Side-chain edits in a nanobody designed against a phage tail assembly protein

Target (phage tail assembly protein, possibly a single domain): MVQVRVHETPSAVAESPVKSDQVRDASGRVITLRELDPVQESRLTVAVGPEMAINVMYMNMYAFPAAAVADIDGEEYPLPQNPKQIEGMLAILGKSGLKAISASLRARAKDEDDEATATAAKN

Starting binder (123-residue VHH): QVQLVESGGGLVQAGGSLRLSCAASGSSVSDFIVGWYRQAPGKERELVAAILIDGSTSYADSVKGRFTISRDNAKNTVYLQMNSLKPEDTAVYYCNFLDTSGPGGYYNAKEYWGKGTPVTVSS

Modelled complex:
């Protein structure tokens, strides 16, 4: 389909990623992210098993991005409970989805670190 | 600062047993995911056993039924009990503590490694 008017705003760039709960990937999907509390993080480590939970690269590149997906374009997804469900979500996300989610999670981790540093300096 | 000291390695005949210890200072062992790794000459370091914070464990296929990882919180020490040793178990064994409790969780995870304790199993 050809649009005849100038695209006023790139919705994925302007609207989605400023909030902690949504990102837009390069293919145009809107992905709603969940924040994992400590109980959910613990469940994820059990779900992947100790071999994978000790693998920081696997956890950061694959398990946490997969677990962060609450919704894609209105379709809801539960927290993965095993490695096959993680693989299934990674297949749905593809490179574009994974890239968008990973950037958001990295930024969130940086904000937490900056807040901890500021609190330590204040004390 | 977390410091790890491995001990318990040495020379043993095939079929024998050794217990490796990894004593921690500067923090409680119960706050970490802990792995025992080994590296034989000319080979890559491989995960042998892991224990999660909740106490669940996993083992490499080559050591299942022969090795047991355990944690003693009172002594602040993690053990690897190695039974029915084979010449193929000859390697330098390392303990690894993974701390994901800081700001940013796994994205800012800190790894602590011991110096290694050599194990030689003669036939």
């Amino acid at each position: 389909m050809v649009q005849v008017r100038v695209h006023e705003t790139p919705s994925a760039v302007a609207e989605s990623p400023v909030k902690s709960d949504q990102v837009r990937d390069a293919s145009g999907r809107v992905i709603t992210l969940r924040e994992l509390d400590p109980v959910q993080e613990s469940r994820l480590t059990v779900a992947v098993g100790p071999e994978m939970a000790i693998n920081v690269m696997y956890m950061n590149m694959y398990a946490f991005p997969a677990a962060a997906v609450a919704d894609i374009d209105g379709e809801e997804y539960p927290l993965p409970q095993n490695p096959k469900q993680i693989e299934g979500m990674l297949a749905i996300l593809g490179k574009s989805g994974l890239k968008a989610i990973s950037a958001s999670l990295r930024a969130r981790a940086k904000d937490e670190d900056d807040e901890a540093t500021a609190t330590a300096a204040k004390n | 600062q977390v410091q790890l000291v491995e001990s318990g390695g040495g020379l043993v005949q095939a079929g024998g047993s050794l217990r490796l210890s990894c004593a921690a200072s500067g923090s409680s062992v119960s706050d970490f995911i802990v792995g025992w790794y080994r590296q034989a000459p000319g080979k890559e370091r491989e995960l042998v056993a892991a224990i999660l914070i909740d106490g669940s464990t996993s083992y490499a296929d080559s050591v299942k039924g022969r090795f047991t990882i355990s944690r003693d919180n009172a002594k602040n020490t993690v053990y690897l009990q190695m039974n029915s040793l084979k010449p193929e178990d000859t390697a330098v064994y390392y303990c690894n503590f993974l701390d994901t409790s800081g700001p940013g969780g796994y994205y800012n995870a800190k790894e602590y490694w011991g110096k290694g304790t050599p194990v030689t199993v003669s036939s």

The site lay on target helices, offering hydrophobic side chains (V46, P50, I54, V56, M59, F64, L105) alongside polar N60 and acidic E51, E112 and D113. Numbering is sequential along each chain, without an antibody scheme. Every structure and binding outcome here was computed rather than measured. Each round edited the binder's parent sequence, meaning the best design up to that point.

In round 1, Y106->H was predicted to bind far worse than the parent sequence. This CDR3 tyrosine had rested against target T45, V56, M59 and F64, hydrogen-bonding to the A53 backbone and, through its own backbone, to N60. The variant yielded no reliable pose. Smaller, more polar histidine probably could not replace both the hydrophobic surface and the hydroxyl's reach.

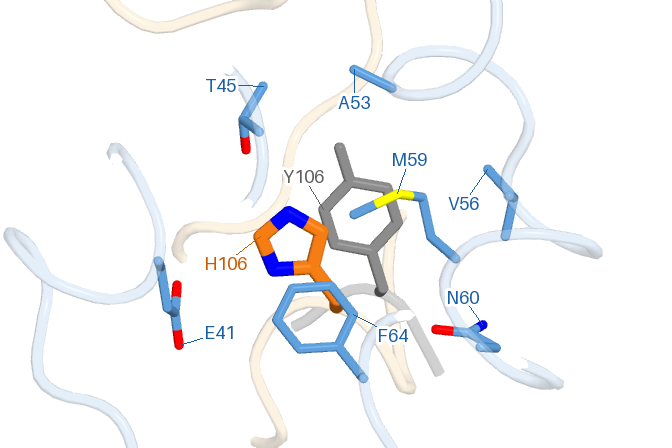
Y106->H near target A53, V56, M59, N60 and F64, with the old side chain gray, the new one orange and target residues blue. Dashes in these pictures mark polar contacts in a single prediction; some don't hold up in repeat predictions, and the text doesn't count them.

In round 2, S58->G improved predicted binding and was carried forward. The CDR2 serine had contacted target P50 and hydrogen-bonded to the E51 backbone, whereas glycine only grazed both. Binder L52 gained target A53, while I33 lost it and Y107 lost one hydrogen bond to N60. The contacts did not explain the gain, though glycine may have eased a tight fit.

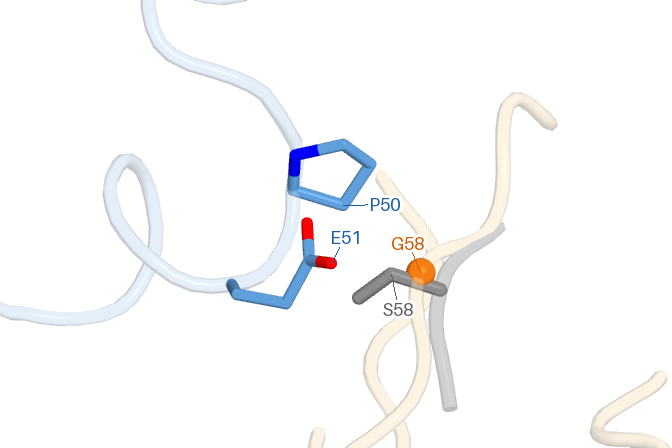
S58->G beside target P50 and E51.

In round 3, the predicted effect of G58->R/E111->W on binding was strongly unfavorable. Binder G58 had been at the edge of target P50 and E51, and E111 in CDR3 at the edge of V56. No dependable pose emerged. Either large replacement could have crowded the interface.

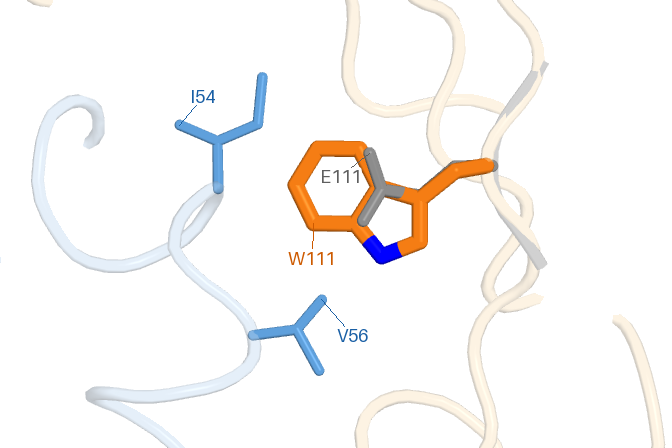
E111->W laid onto the parent pose, near target I54 and V56.

Versus the parent sequence, Y59->R/Y106->R in round 4 was predicted to bind far worse. Binder Y59 in CDR2 had only brushed target E51, while Y106 had been closely engaged. The complex could not be modelled with confidence. Exchanging the ring at 106 for a charged chain was the likelier cause, although this round did not isolate it.

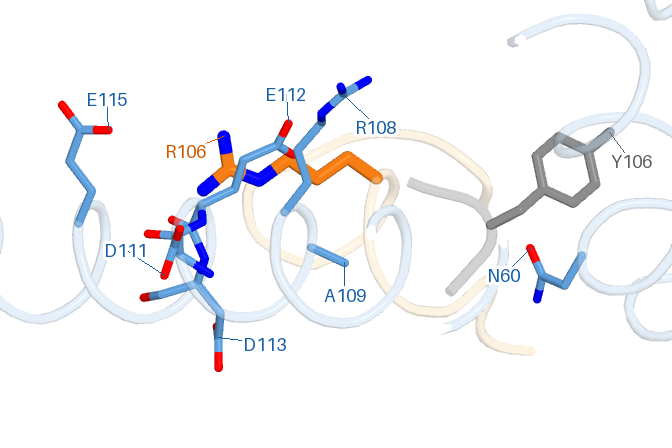
Y106->R laid onto the parent pose, with target N60, A109, E112 and D113.

With S56->I/G58->A in round 5, predicted binding deteriorated. In CDR2, isoleucine reached target V46 and P50, where serine had only skimmed P50, and alanine also met P50. Binder L52 traded target A53 for V46, I33 regained A53, and A50 lost I54. The added bulk may have shifted the loop unhelpfully despite the new hydrophobic contacts.

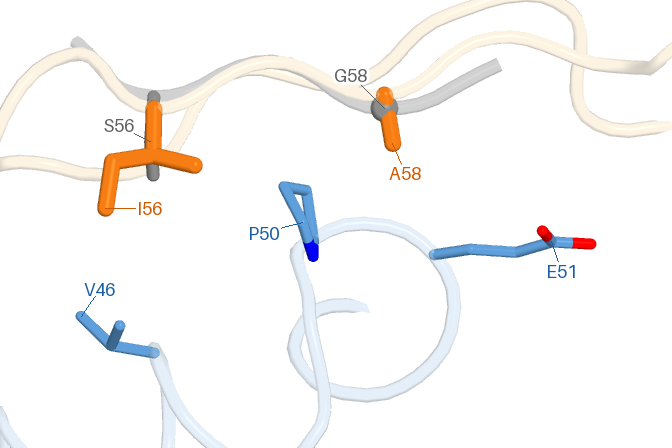
S56->I/G58->A beside target V46, P50 and E51.

In round 6, N108->I was computed to be highly unfavorable for binding. The CDR3 asparagine had made only marginal contact with target A109 and D113, yet the variant had no credible pose. Such light contact did not account for the loss; β-branched isoleucine may have disturbed the loop's shape.

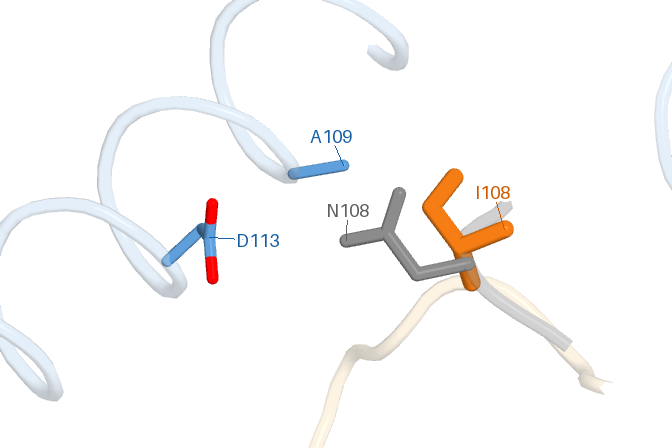
N108->I laid onto the parent pose, near target A109 and D113.

In round 7, S56->T/Y59->S was predicted to bind better and became the parent sequence. Threonine settled against target P50, while position 59 remained peripheral to E51. Binder L52 exchanged target A53 for V46. One extra methyl group may have suited the proline ring, but the benefit could not be assigned to either edit alone.

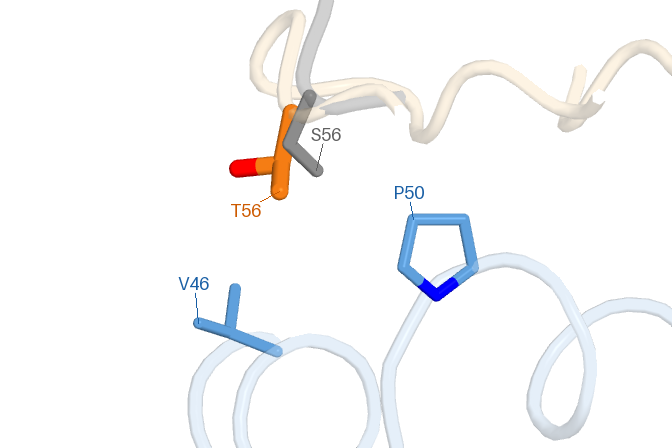
S56->T beside target V46 and P50.

With Y106->K in round 8, predicted binding fell sharply. Lysine formed salt bridges with target E35 and E41 and kept F64, but gave up T45, V56, M59 and the hydrogen bonds to A53 and N60. Binder T56, G104 and Y107 also lost contacts, while I33, T100 and A109 gained some. Charge pairing apparently could not replace the tyrosine's fit, consistent with the histidine and arginine variants.

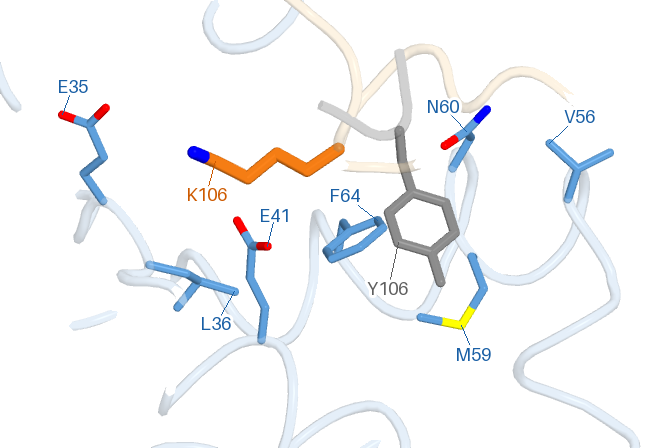
Y106->K among target E35, E41, V56, M59, N60 and F64.

In round 9, G104->A was about neutral for predicted binding and was not kept. This CDR3 position exchanged a backbone hydrogen bond to target E112 for contact with target A109, and binder Y106 gained packing against A53. The changes may have roughly cancelled.

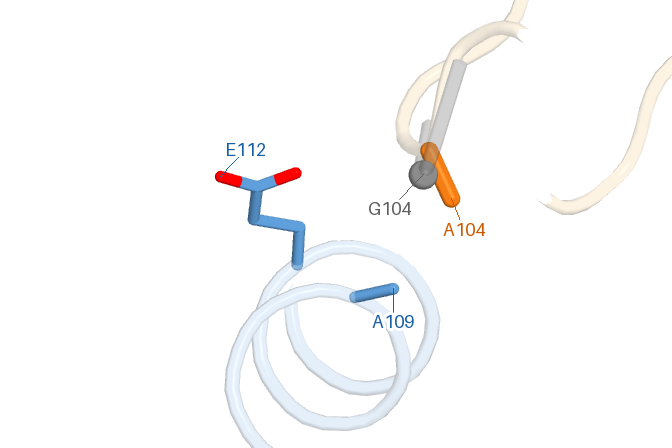
G104->A beside target A109 and E112.

Versus the parent sequence, A109->I in round 10 was predicted to bind worse. Both side chains at this CDR3 position lay against target V56, so the larger one found no new partner, although binder N108 gained a hydrogen bond to the backbone of target A109. Alanine may already have filled the available space.

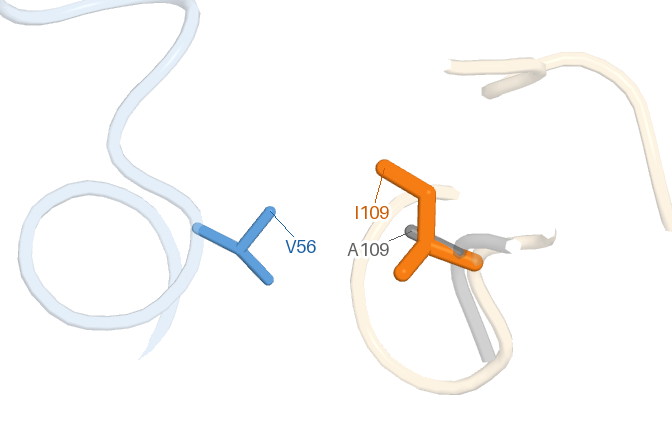
Binder A109->I against target V56.

With L98->F in round 11, predicted binding deteriorated greatly. Like leucine, phenylalanine at the base of CDR3 contacted target I54 and V56. Framework Y37 gained I54, but binder A50 lost it and Y106 lost V56. The larger, rigid ring seemed to have displaced neighboring contacts.

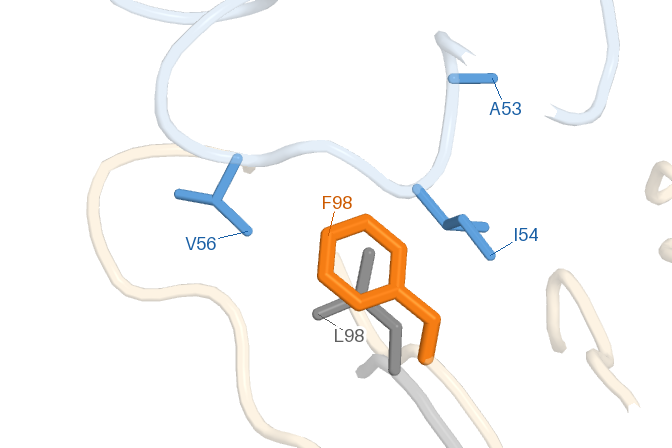
L98->F near target A53, I54 and V56.

In round 12, the expected effect of G35->S/L52->V on binding was strongly unfavorable. Position 35 in CDR1 remained at the margin of target I54. In CDR2, the shorter valine kept T45 and P50 but no longer reached V46. Binder I33 and A50 both lost I54. Thinner hydrophobic coverage was a plausible cause, though either edit could have contributed.

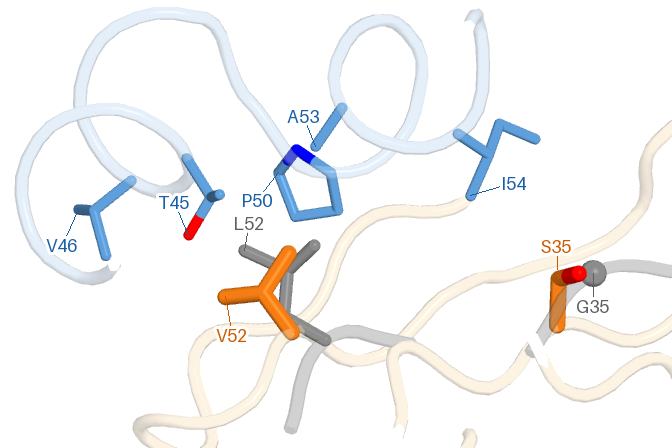
G35->S/L52->V near target T45, V46, P50 and I54.

In round 13, V34->L/G104->Y was predicted to bind far worse than the parent sequence. Position 34 in CDR1 scarcely met target I54 before or after. Tyrosine lay against target A109 and E112 without glycine's backbone hydrogen bond, binder P103 lost A116, and Y106 gained packing against A53. Since alanine had lost the same bond harmlessly, the tyrosine's bulk or a disturbance of the nanobody core by leucine seemed more likely explanations.

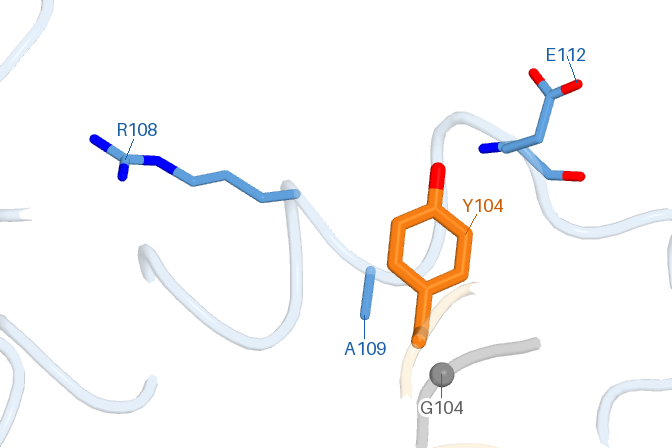
G104->Y beside target R108, A109 and E112.

With S59->N in round 14, predicted binding held about steady, and the parent sequence was retained. Serine had hardly contacted target E51, whereas asparagine hydrogen-bonded to it through the binder backbone. A bond at this edge of the interface apparently added little.

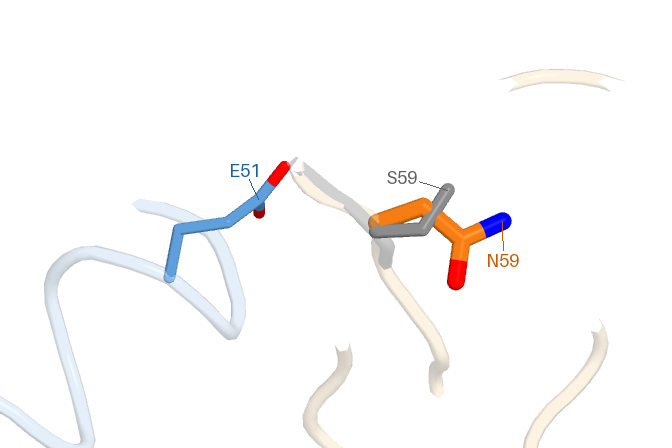
S59->N beside target E51.

In round 15, P103->L was unfavorable for predicted binding. The CDR3 proline had lain against target E112, D113 and A116; leucine kept only A116, and binder G104 lost its hydrogen bond to E112. Proline's constrained backbone probably helped position the loop along this helix.

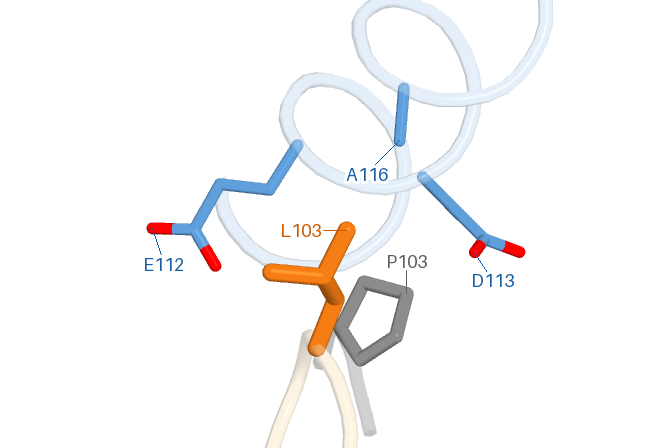
P103->L near target E112, D113 and A116.

In round 16, D54->E was predicted to bind better than the parent sequence and was adopted. The CDR2 aspartate had only grazed target V46, whereas glutamate packed against it. The extra methylene probably supplied nonpolar contact without changing the charge.

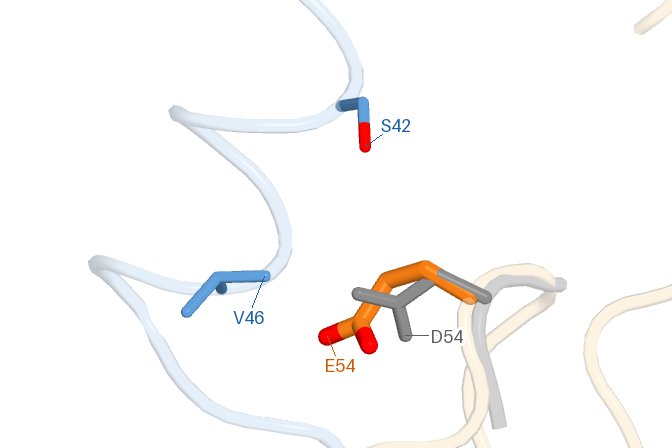
D54->E near target S42 and V46.

The best design overall carried D54->E/S56->T/S58->G/Y59->S, all in CDR2. It was predicted to bind far better than the starting binder, with a confidently modelled interface.

Final binder: QVQLVESGGGLVQAGGSLRLSCAASGSSVSDFIVGWYRQAPGKERELVAAILIEGTTGSADSVKGRFTISRDNAKNTVYLQMNSLKPEDTAVYYCNFLDTSGPGGYYNAKEYWGKGTPVTVSS

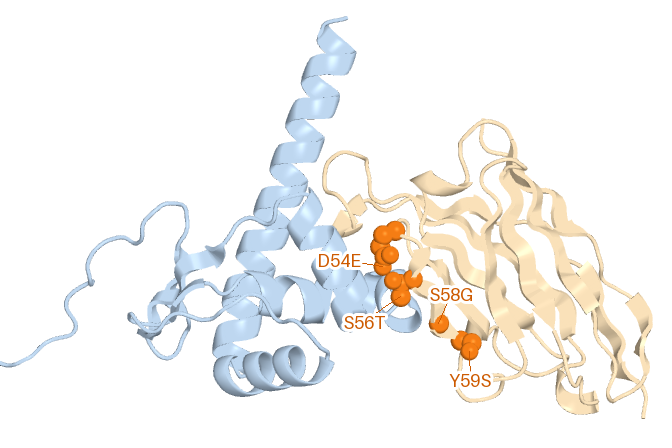
The final complex, with the target pale blue, the binder pale orange and side chains differing from the start as orange spheres.

For this target, the predictions favored a closely fitted, largely hydrophobic interface. In CDR3, position 106 called for tyrosine, its ring against target V56, M59 and F64, with hydrogen bonds to A53 and N60. Leucine at binder 98 covered target I54 and V56, alanine at 109 sufficed against V56, proline at 103 met E112 and A116, and glycine or alanine suited 104. Binder Y107 (on target N60, L105 and A109), I33, L47 and A50 (around I54) and K64 (salt-bridged to E51) completed the modelled interface but were never varied.

In CDR2, the predictions favored modest side chains along target T45, V46 and P50: leucine at 52, glutamate at 54 and glycine at 58, with threonine at 56 and serine at 59 supported as a pair. They disfavored histidine or positively charged residues at 106, larger side chains at 98 and 109, leucine at 103 and isoleucine at 108. Added contacts, even salt bridges, brought no predicted benefit when the existing hydrophobic fit was disturbed.